# Side-chain replacements in a nanobody against a YezG family immunity protein

The target is a YezG family immunity protein from Eubacteriales: MMNDKIYQLIFDAVSDFLPEEWTDLIVYLEHGEEAYSYCFYVKTHGKYIKCFDLNIPEEKLLAAFARIEKKVSTERNKLDKCWSNMTMIIDGNGNMKTDFDYTDLSRGNYHYKKAWKKKYLV

The starting nanobody, numbered sequentially rather than by an antibody scheme, is: EVKLVESGGGLVQPGGSLRLSCAASGSISRMLLMGWYRQTPGKQRDLVADIDITDGTEYGDSVKGRFTISRDNTKNTVYLQMNSLKPEDTAVYYCYGRSRRFKHYWGQGTQVTVSS

Folding the sequences together gives this model.
């Protein structure tokens, strides 16, 4: 398992981007061999909005993700078996849960992302 | 193809200064993050300093206050000003970068030696 401090670091890195009123935060951290794919969804006023649709300058989001990825990669490289996706779920009460997937996504992630959205953006 | 090219390494006496440069070639878009790691034989690469596309910086604890990272906004180029150098700073210094396409790049390294 990864160091528990990493989850607080991830939340701290994205918390400044969240709207003033929100109930749920779902973080999507996908890792490949040479690249990664990161985003989050925030539930506000009863609906999920993707981070890229929050009217945040794209460069700020991408810089935050690059810094998260640097630290996450360090912790992930310590694991015997490396996950291909981590889902971090935070509700408005501060309860946090993580799910790990080990599915091989090296040849595409379209169907995985569709199923993921159906599972988590409820 | 993107290549990272380091320059500015060399031999310097304790208390001296060096300035490292790293330029990314073959790309017209700015990197999300560029910086420096260093490695001594038998050890892992350690963060020295990095700077992101919003000018946010991070420094390794052992160099904080002595090293300064900066970037040229018009060229994918970063600079590391190293002051008050110590023998412990002797290492191979590797430039690294993370692109907008979420790829990782490493330079070939440049030797910095701090010795009298």
């Amino acid at each position: 398992m990864m160091n528990d401090k990493i989850y607080q670091l991830i939340f701290d890195a994205v918390s400044d981007f969240l709207p003033e009123e929100w109930t749920d935060l779902i973080v999507y951290l996908e890792h490949g061999e040479e690249a990664y794919s990161y985003c989050f969804y925030v539930k506000t006023h009863g609906k999920y909005i993707k981070c890229f649709d929050l009217n945040i300058p794209e460069e700020k989001l991408l810089a935050a993700f690059a810094r998260i990825e640097k630290k996450v990669s360090t912790e992930r490289n310590k694991l015997d078996k490396c996950w291909s996706n981590m889902t971090m779920i935070i509700d408005g009460n501060g309860n946090m849960k993580t799910d790990f997937d080990y599915t091989d996504l090296s040849r595409g992630n379209y169907h995985y992302k569709k199923a993921w959205k159906k599972k988590y953006l409820v | 193809e993107v290549k990272l090219v380091e320059s500015g390494g060399g031999l310097v006496q304790p208390g001296g200064s060096l300035r490292l440069s790293c330029a990314a070639s073959g790309s017209i878009s700015r990197m999300l993050l560029m910086g420096w790691y260093r490695q001594t034989p038998g050890k892992q690469r350690d963060l020295v300093a990095d700077i992101d596309i919003t000018d946010g910086t991070e420094y390794g604890d052992s160099v904080k206050g002595r090293f300064t990272i900066s970037r040229d906004n018009t060229k994918n180029t970063v600079y590391l000003q190293m002051n008050s150098l110590k023998p412990e700073d002797t290492a191979v210094y590797y430039c690294y970068g993370r692109s907008r396409r979420f790829k990782h790049y490493w330079g070939q390294g440049t030797q910095v030696t701090v010795s009298s």

All structures here are computed, and every statement about binding rests on a prediction rather than a measurement.

## Ile53Tyr

What happens when Ile53, in the nanobody's CDR2, becomes tyrosine? Predicted affinity is far lower than for the template, the best design so far. Isoleucine rests against target Glu59, whereas the tyrosine candidate has no reliable modelled pose. The ring may be too bulky here.

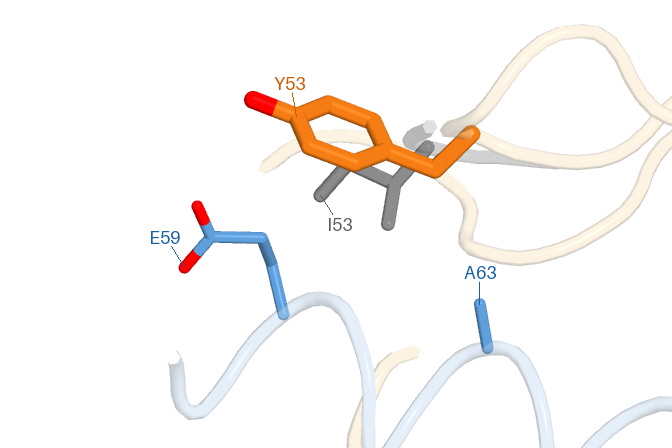
Ile53Tyr beside target Glu59 and Ala63, with the old side chain gray, the new one orange and target residues blue. Each close-up shows one of several predicted models, with close polar atoms joined by dashes; the description keeps to bonds found in a majority of the models.

## Arg98Lys

How does lysine compare with arginine at CDR3 position 98? Predicted affinity is essentially unchanged, so the template stays. Arginine forms a salt bridge with target Glu69 and lies against Lys70. Lysine keeps the bridge, trading the Lys70 contact for target Tyr36 and Ala66, including a hydrogen bond to the latter's backbone. The two arrangements seem equivalent.

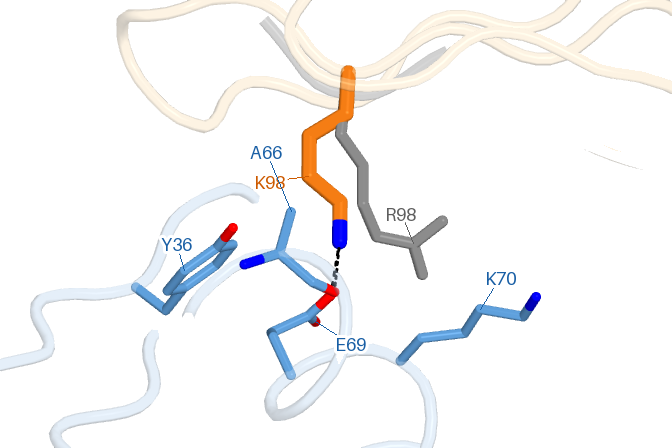
Arg98Lys with target Tyr36, Ala66, Glu69 and Lys70.

## Leu33Phe

What does phenylalanine do in place of CDR1's Leu33? It is predicted to impair binding severely. Leucine only grazes target Ala66, Arg67 and Lys70, yet without it this candidate finds no convincing pose. Light contact need not mean spare room.

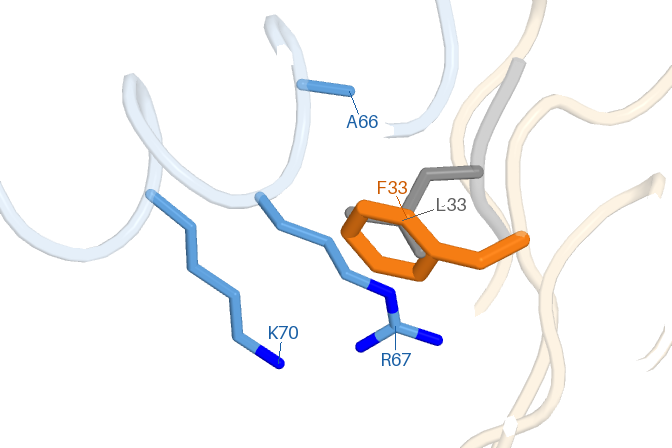
Leu33Phe with target Ala66, Arg67 and Lys70.

## Arg100Lys

Does it matter which base occupies CDR3 position 100? With lysine, the nanobody is predicted to bind about as tightly as before, and arginine stays. Arginine lies against target Glu59 and pairs with its charge, while lysine merely brushes target Glu58 and Leu62. That salt bridge appears dispensable.

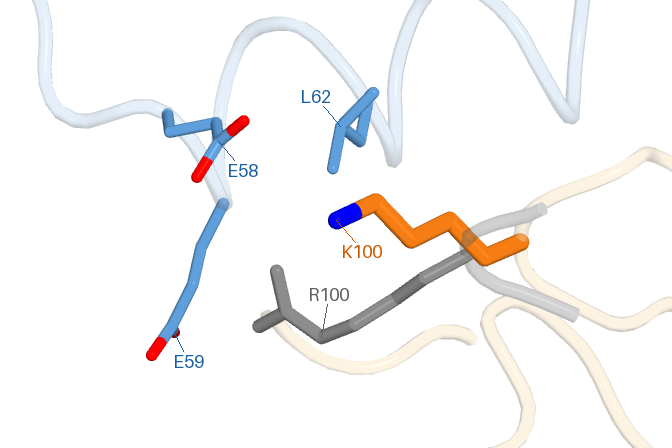
Arg100Lys with target Glu58, Glu59 and Leu62.

## Asp52Gly

What follows when CDR2's Asp52 becomes glycine? The replacement is expected to hurt badly. Aspartate nestles against target Ala63 and Arg67 and forms a salt bridge with the arginine. Glycine can supply neither that packing nor the charge, which may be why no dependable pose emerges.

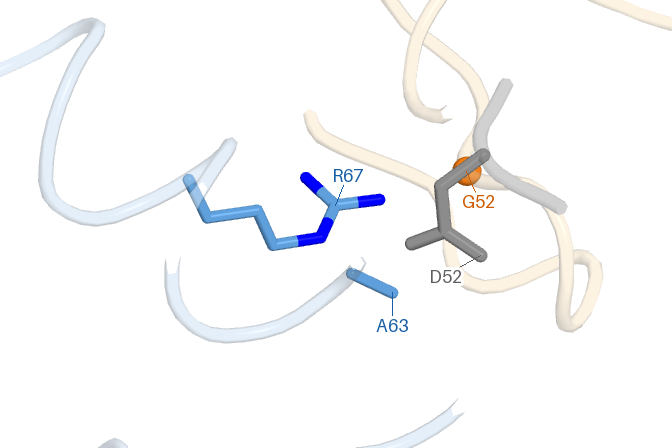
Asp52Gly with target Ala63 and Arg67.

## Ile53Phe

How does phenylalanine fare at nanobody position 53? This candidate is predicted to bind much more weakly. Isoleucine's contact with target Glu59 again gives way to an uncertain pose. Phenylalanine lacks tyrosine's hydroxyl, so the ring they share is the likelier problem.

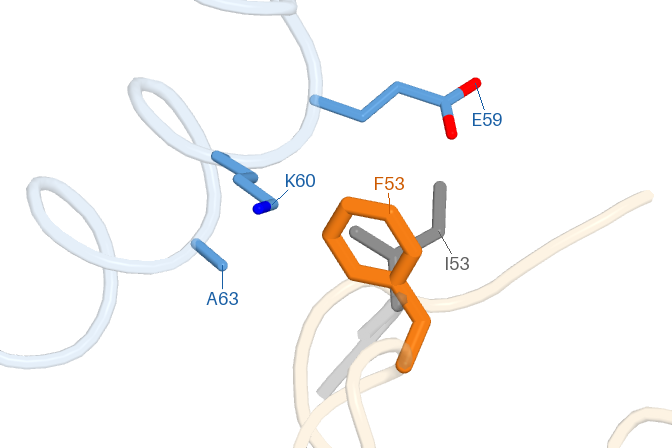
Ile53Phe with target Glu59, Lys60 and Ala63.

## Asp52Tyr

And what of tyrosine at nanobody position 52? Predicted affinity is much lower. Where aspartate fits against target Ala63 and Arg67, tyrosine yields no trustworthy arrangement. Taken with glycine, this suggests a need for a compact, negatively charged side chain.

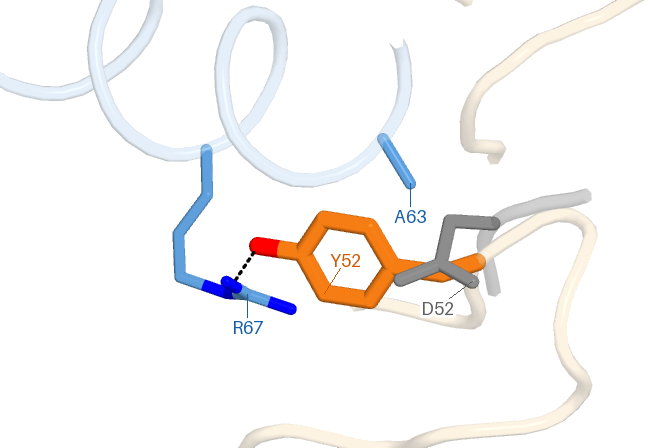
Asp52Tyr with target Ala63 and Arg67.

## Thr54Val

What comes of turning CDR2's Thr54 into valine? It is predicted to improve binding, and this candidate becomes the template. Threonine contacts target Lys60, while valine reaches Glu59 as well. A methyl replaces the hydroxyl, plausibly suiting the carbon stems of those charged residues. Meanwhile, nanobody Arg100 loses its packing against Glu59 and gains a salt bridge with target Glu58.

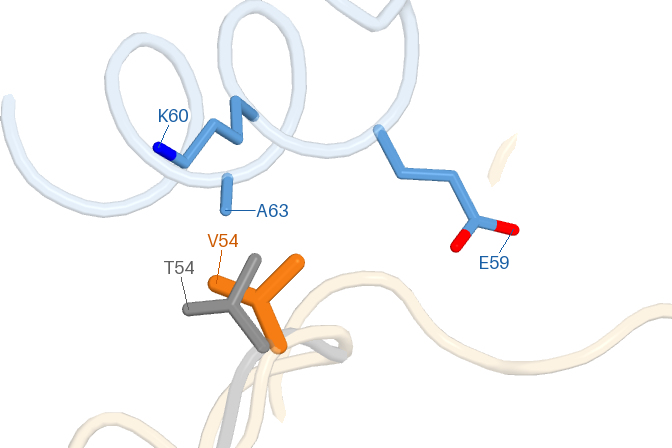
Thr54Val with target Glu59, Lys60 and Ala63.

## Glu58Asp

What is the effect of aspartate in place of the nanobody's own Glu58, in CDR2? It is expected to hurt. Glutamate forms salt bridges with target Arg67, Lys70 and Lys71, which aspartate hardly reaches. The charge is the same but the chain is one carbon shorter, so length seems to matter.

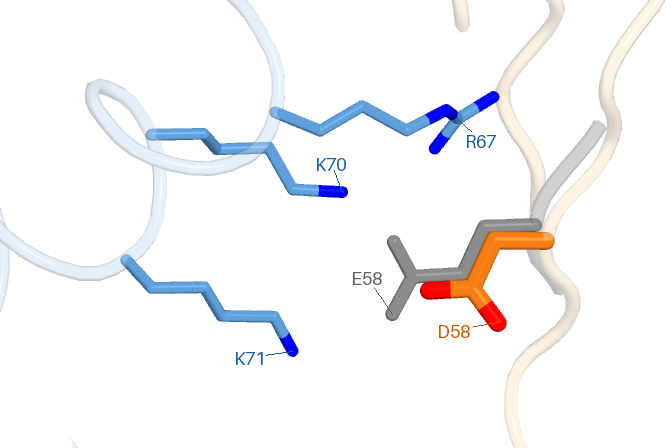
Nanobody Glu58Asp with target Arg67, Lys70 and Lys71.

## Leu33Gly

How does the nanobody respond to glycine at position 33? Its predicted affinity is sharply lower. Leucine's faint contacts with target Ala66, Arg67 and Lys70 hardly explain why the pose becomes unreliable. Since a larger residue also fares badly, leucine may fill a snug space or support neighbouring loops.

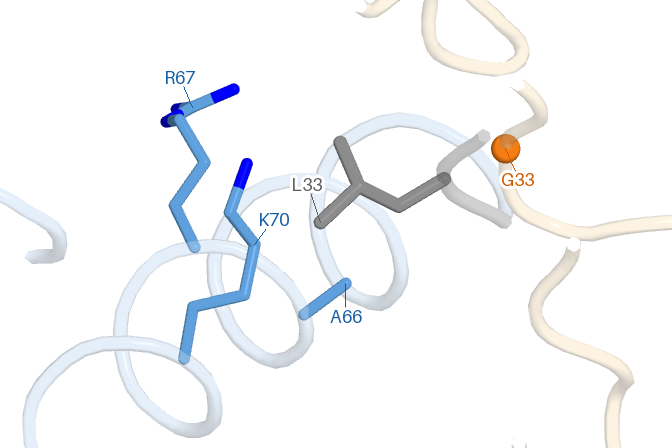
Leu33Gly with target Ala66, Arg67 and Lys70.

## Arg98Ile

What does isoleucine bring to nanobody position 98? The candidate is predicted to bind more tightly and takes over as the template. The salt bridge with target Glu69 disappears, while contact with Lys70 remains. Nanobody Phe102 now settles against target Phe65 and Glu69, and Leu33 against Arg67, though Arg100 loses its bridge to target Glu58. A compact, nonpolar residue may let its neighbours fit more closely than either long base does.

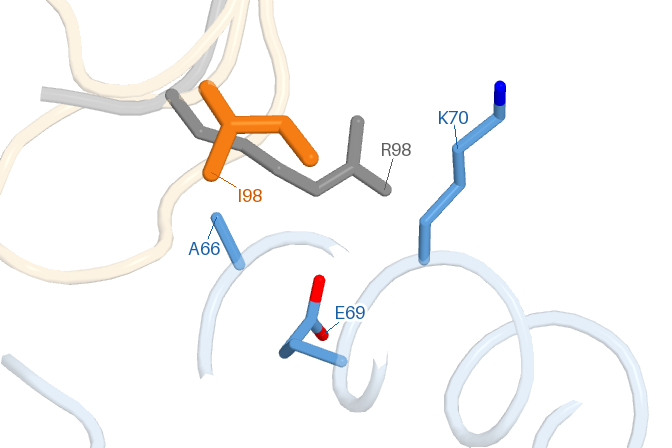
Arg98Ile with target Ala66, Glu69 and Lys70.

## Leu33Glu

How does glutamate, an acid, do at nanobody position 33? It is predicted to impair binding greatly. Leucine now leans on target Arg67, and glutamate instead forms salt bridges with Arg67 and Lys70. However, nanobody Glu58 loses its bridge to Lys70, and nanobody Lys103 leaves target Glu34. The new acid may compete with existing ones, while, like phenylalanine and glycine, lacking leucine's fit.

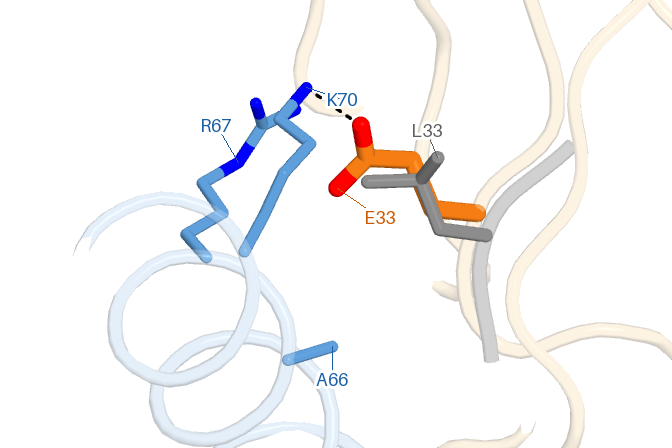
Leu33Glu with target Ala66, Arg67 and Lys70.

## Phe102Leu

What happens when CDR3's Phe102 becomes leucine? The replacement is expected to help, and it joins the template. Phenylalanine contacts target Tyr36, Phe65, Ala66 and Glu69. Leucine keeps all these and adds Tyr38, while nanobody Lys103 shifts from target Glu34 to Tyr36. A smaller, branched side chain probably sits better in this largely nonpolar patch between strand and helix.

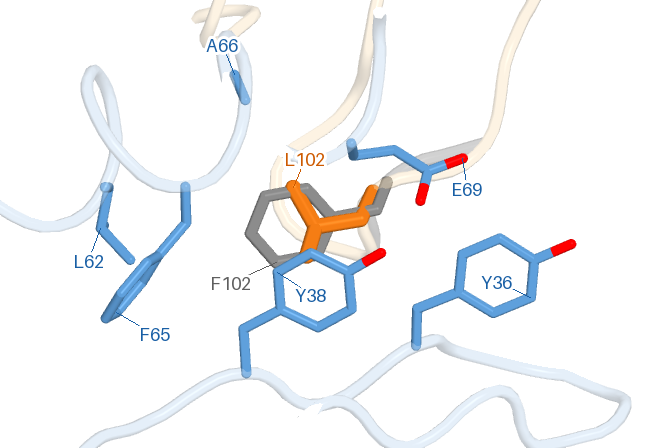
Phe102Leu with target Tyr36, Tyr38, Leu62, Phe65, Ala66 and Glu69.

## Arg30Pro

What does proline do in place of CDR1's Arg30? It is expected to make little difference, so the template keeps arginine. The salt bridge with target Glu59 goes, and proline makes no lasting contact. As at position 100, pairing with Glu59 seems to contribute little.

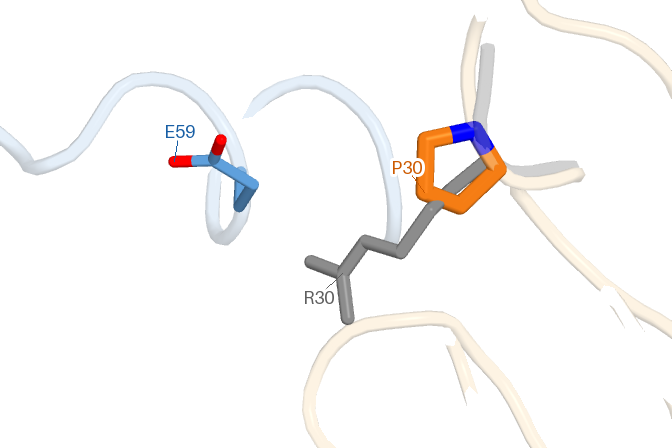
Arg30Pro with target Glu59.

## Tyr96Gln

How does glutamine compare with Tyr96, at the base of CDR3? Predicted affinity is lower. Both residues only skim target Lys70, so direct contact does not explain the result. Nanobody Leu33 gains contact with Lys70, but nanobody Glu58 loses its bridge to that lysine and Ile98 parts from target Ala66. The ring may help position its neighbours.

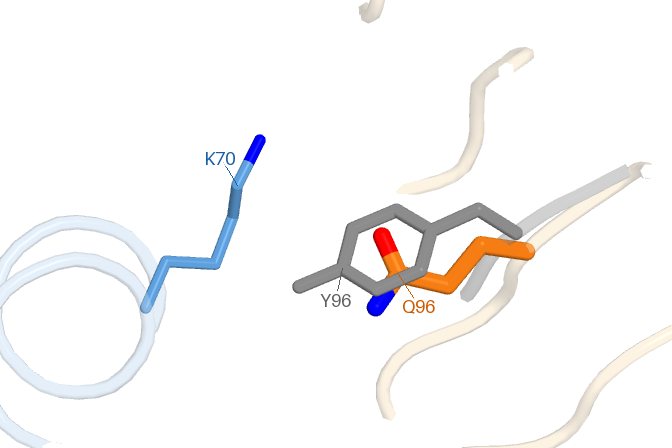
Tyr96Gln with target Lys70.

## Leu102Arg

What results from arginine at nanobody position 102? This candidate is predicted to bind more weakly. Of leucine's target partners, arginine keeps only Tyr36. Nanobody Arg101 also loses its contact with target Ala35 and its backbone hydrogen bond to Tyr36. Nanobody Ile98 moves from target Lys70 to Tyr36, and Tyr96 meets Lys70, apparently without compensating. A long, charged chain seems ill suited to this patch.

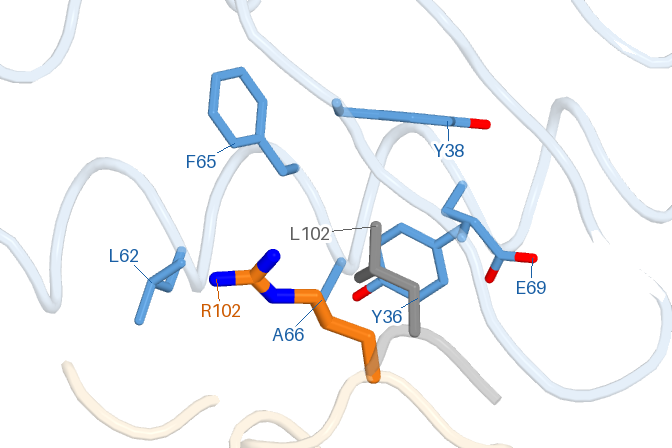
Leu102Arg with target Tyr36, Tyr38, Leu62, Phe65, Ala66 and Glu69.

## The resulting design

The best design carries Thr54Val, Arg98Ile and Phe102Leu, has a confidently modelled interface, and is predicted to bind far more tightly than the start.

Its sequence is: EVKLVESGGGLVQPGGSLRLSCAASGSISRMLLMGWYRQTPGKQRDLVADIDIVDGTEYGDSVKGRFTISRDNTKNTVYLQMNSLKPEDTAVYYCYGISRRLKHYWGQGTQVTVSS

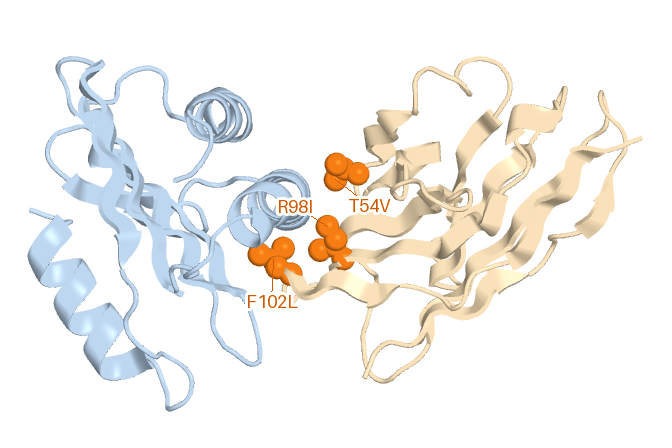
The whole final complex, with the target pale blue, the nanobody pale orange and side chains that differ from the start as orange spheres.

## What this target wants from a binder

The predictions favor acids facing the target's basic helical patch of Arg67, Lys70 and Lys71: a compact aspartate at nanobody position 52 and a longer glutamate at 58. Nanobody Asp50 also pairs with Arg67 and Lys70, though it is not varied here.

Around these charges, they favor modest, branched, nonpolar side chains on the nanobody. Leu102 covers target Tyr36, Tyr38 and Phe65, Ile98 meets Ala66 and Lys70, Ile53 and Val54 lie by Glu59, and Leu33 rests on Arg67. Tyr96 is worth keeping despite its light contact, whereas the salt bridges from Arg30 and Arg100 each appear optional.

The predictions argue against aromatic rings at nanobody positions 33, 52 and 53, glycine at 33 or 52, a shorter acid at 58, an extra acid at 33 and arginine at 102. A new salt bridge is not in itself a predicted gain, because the fit of the surrounding residues appears to matter as much.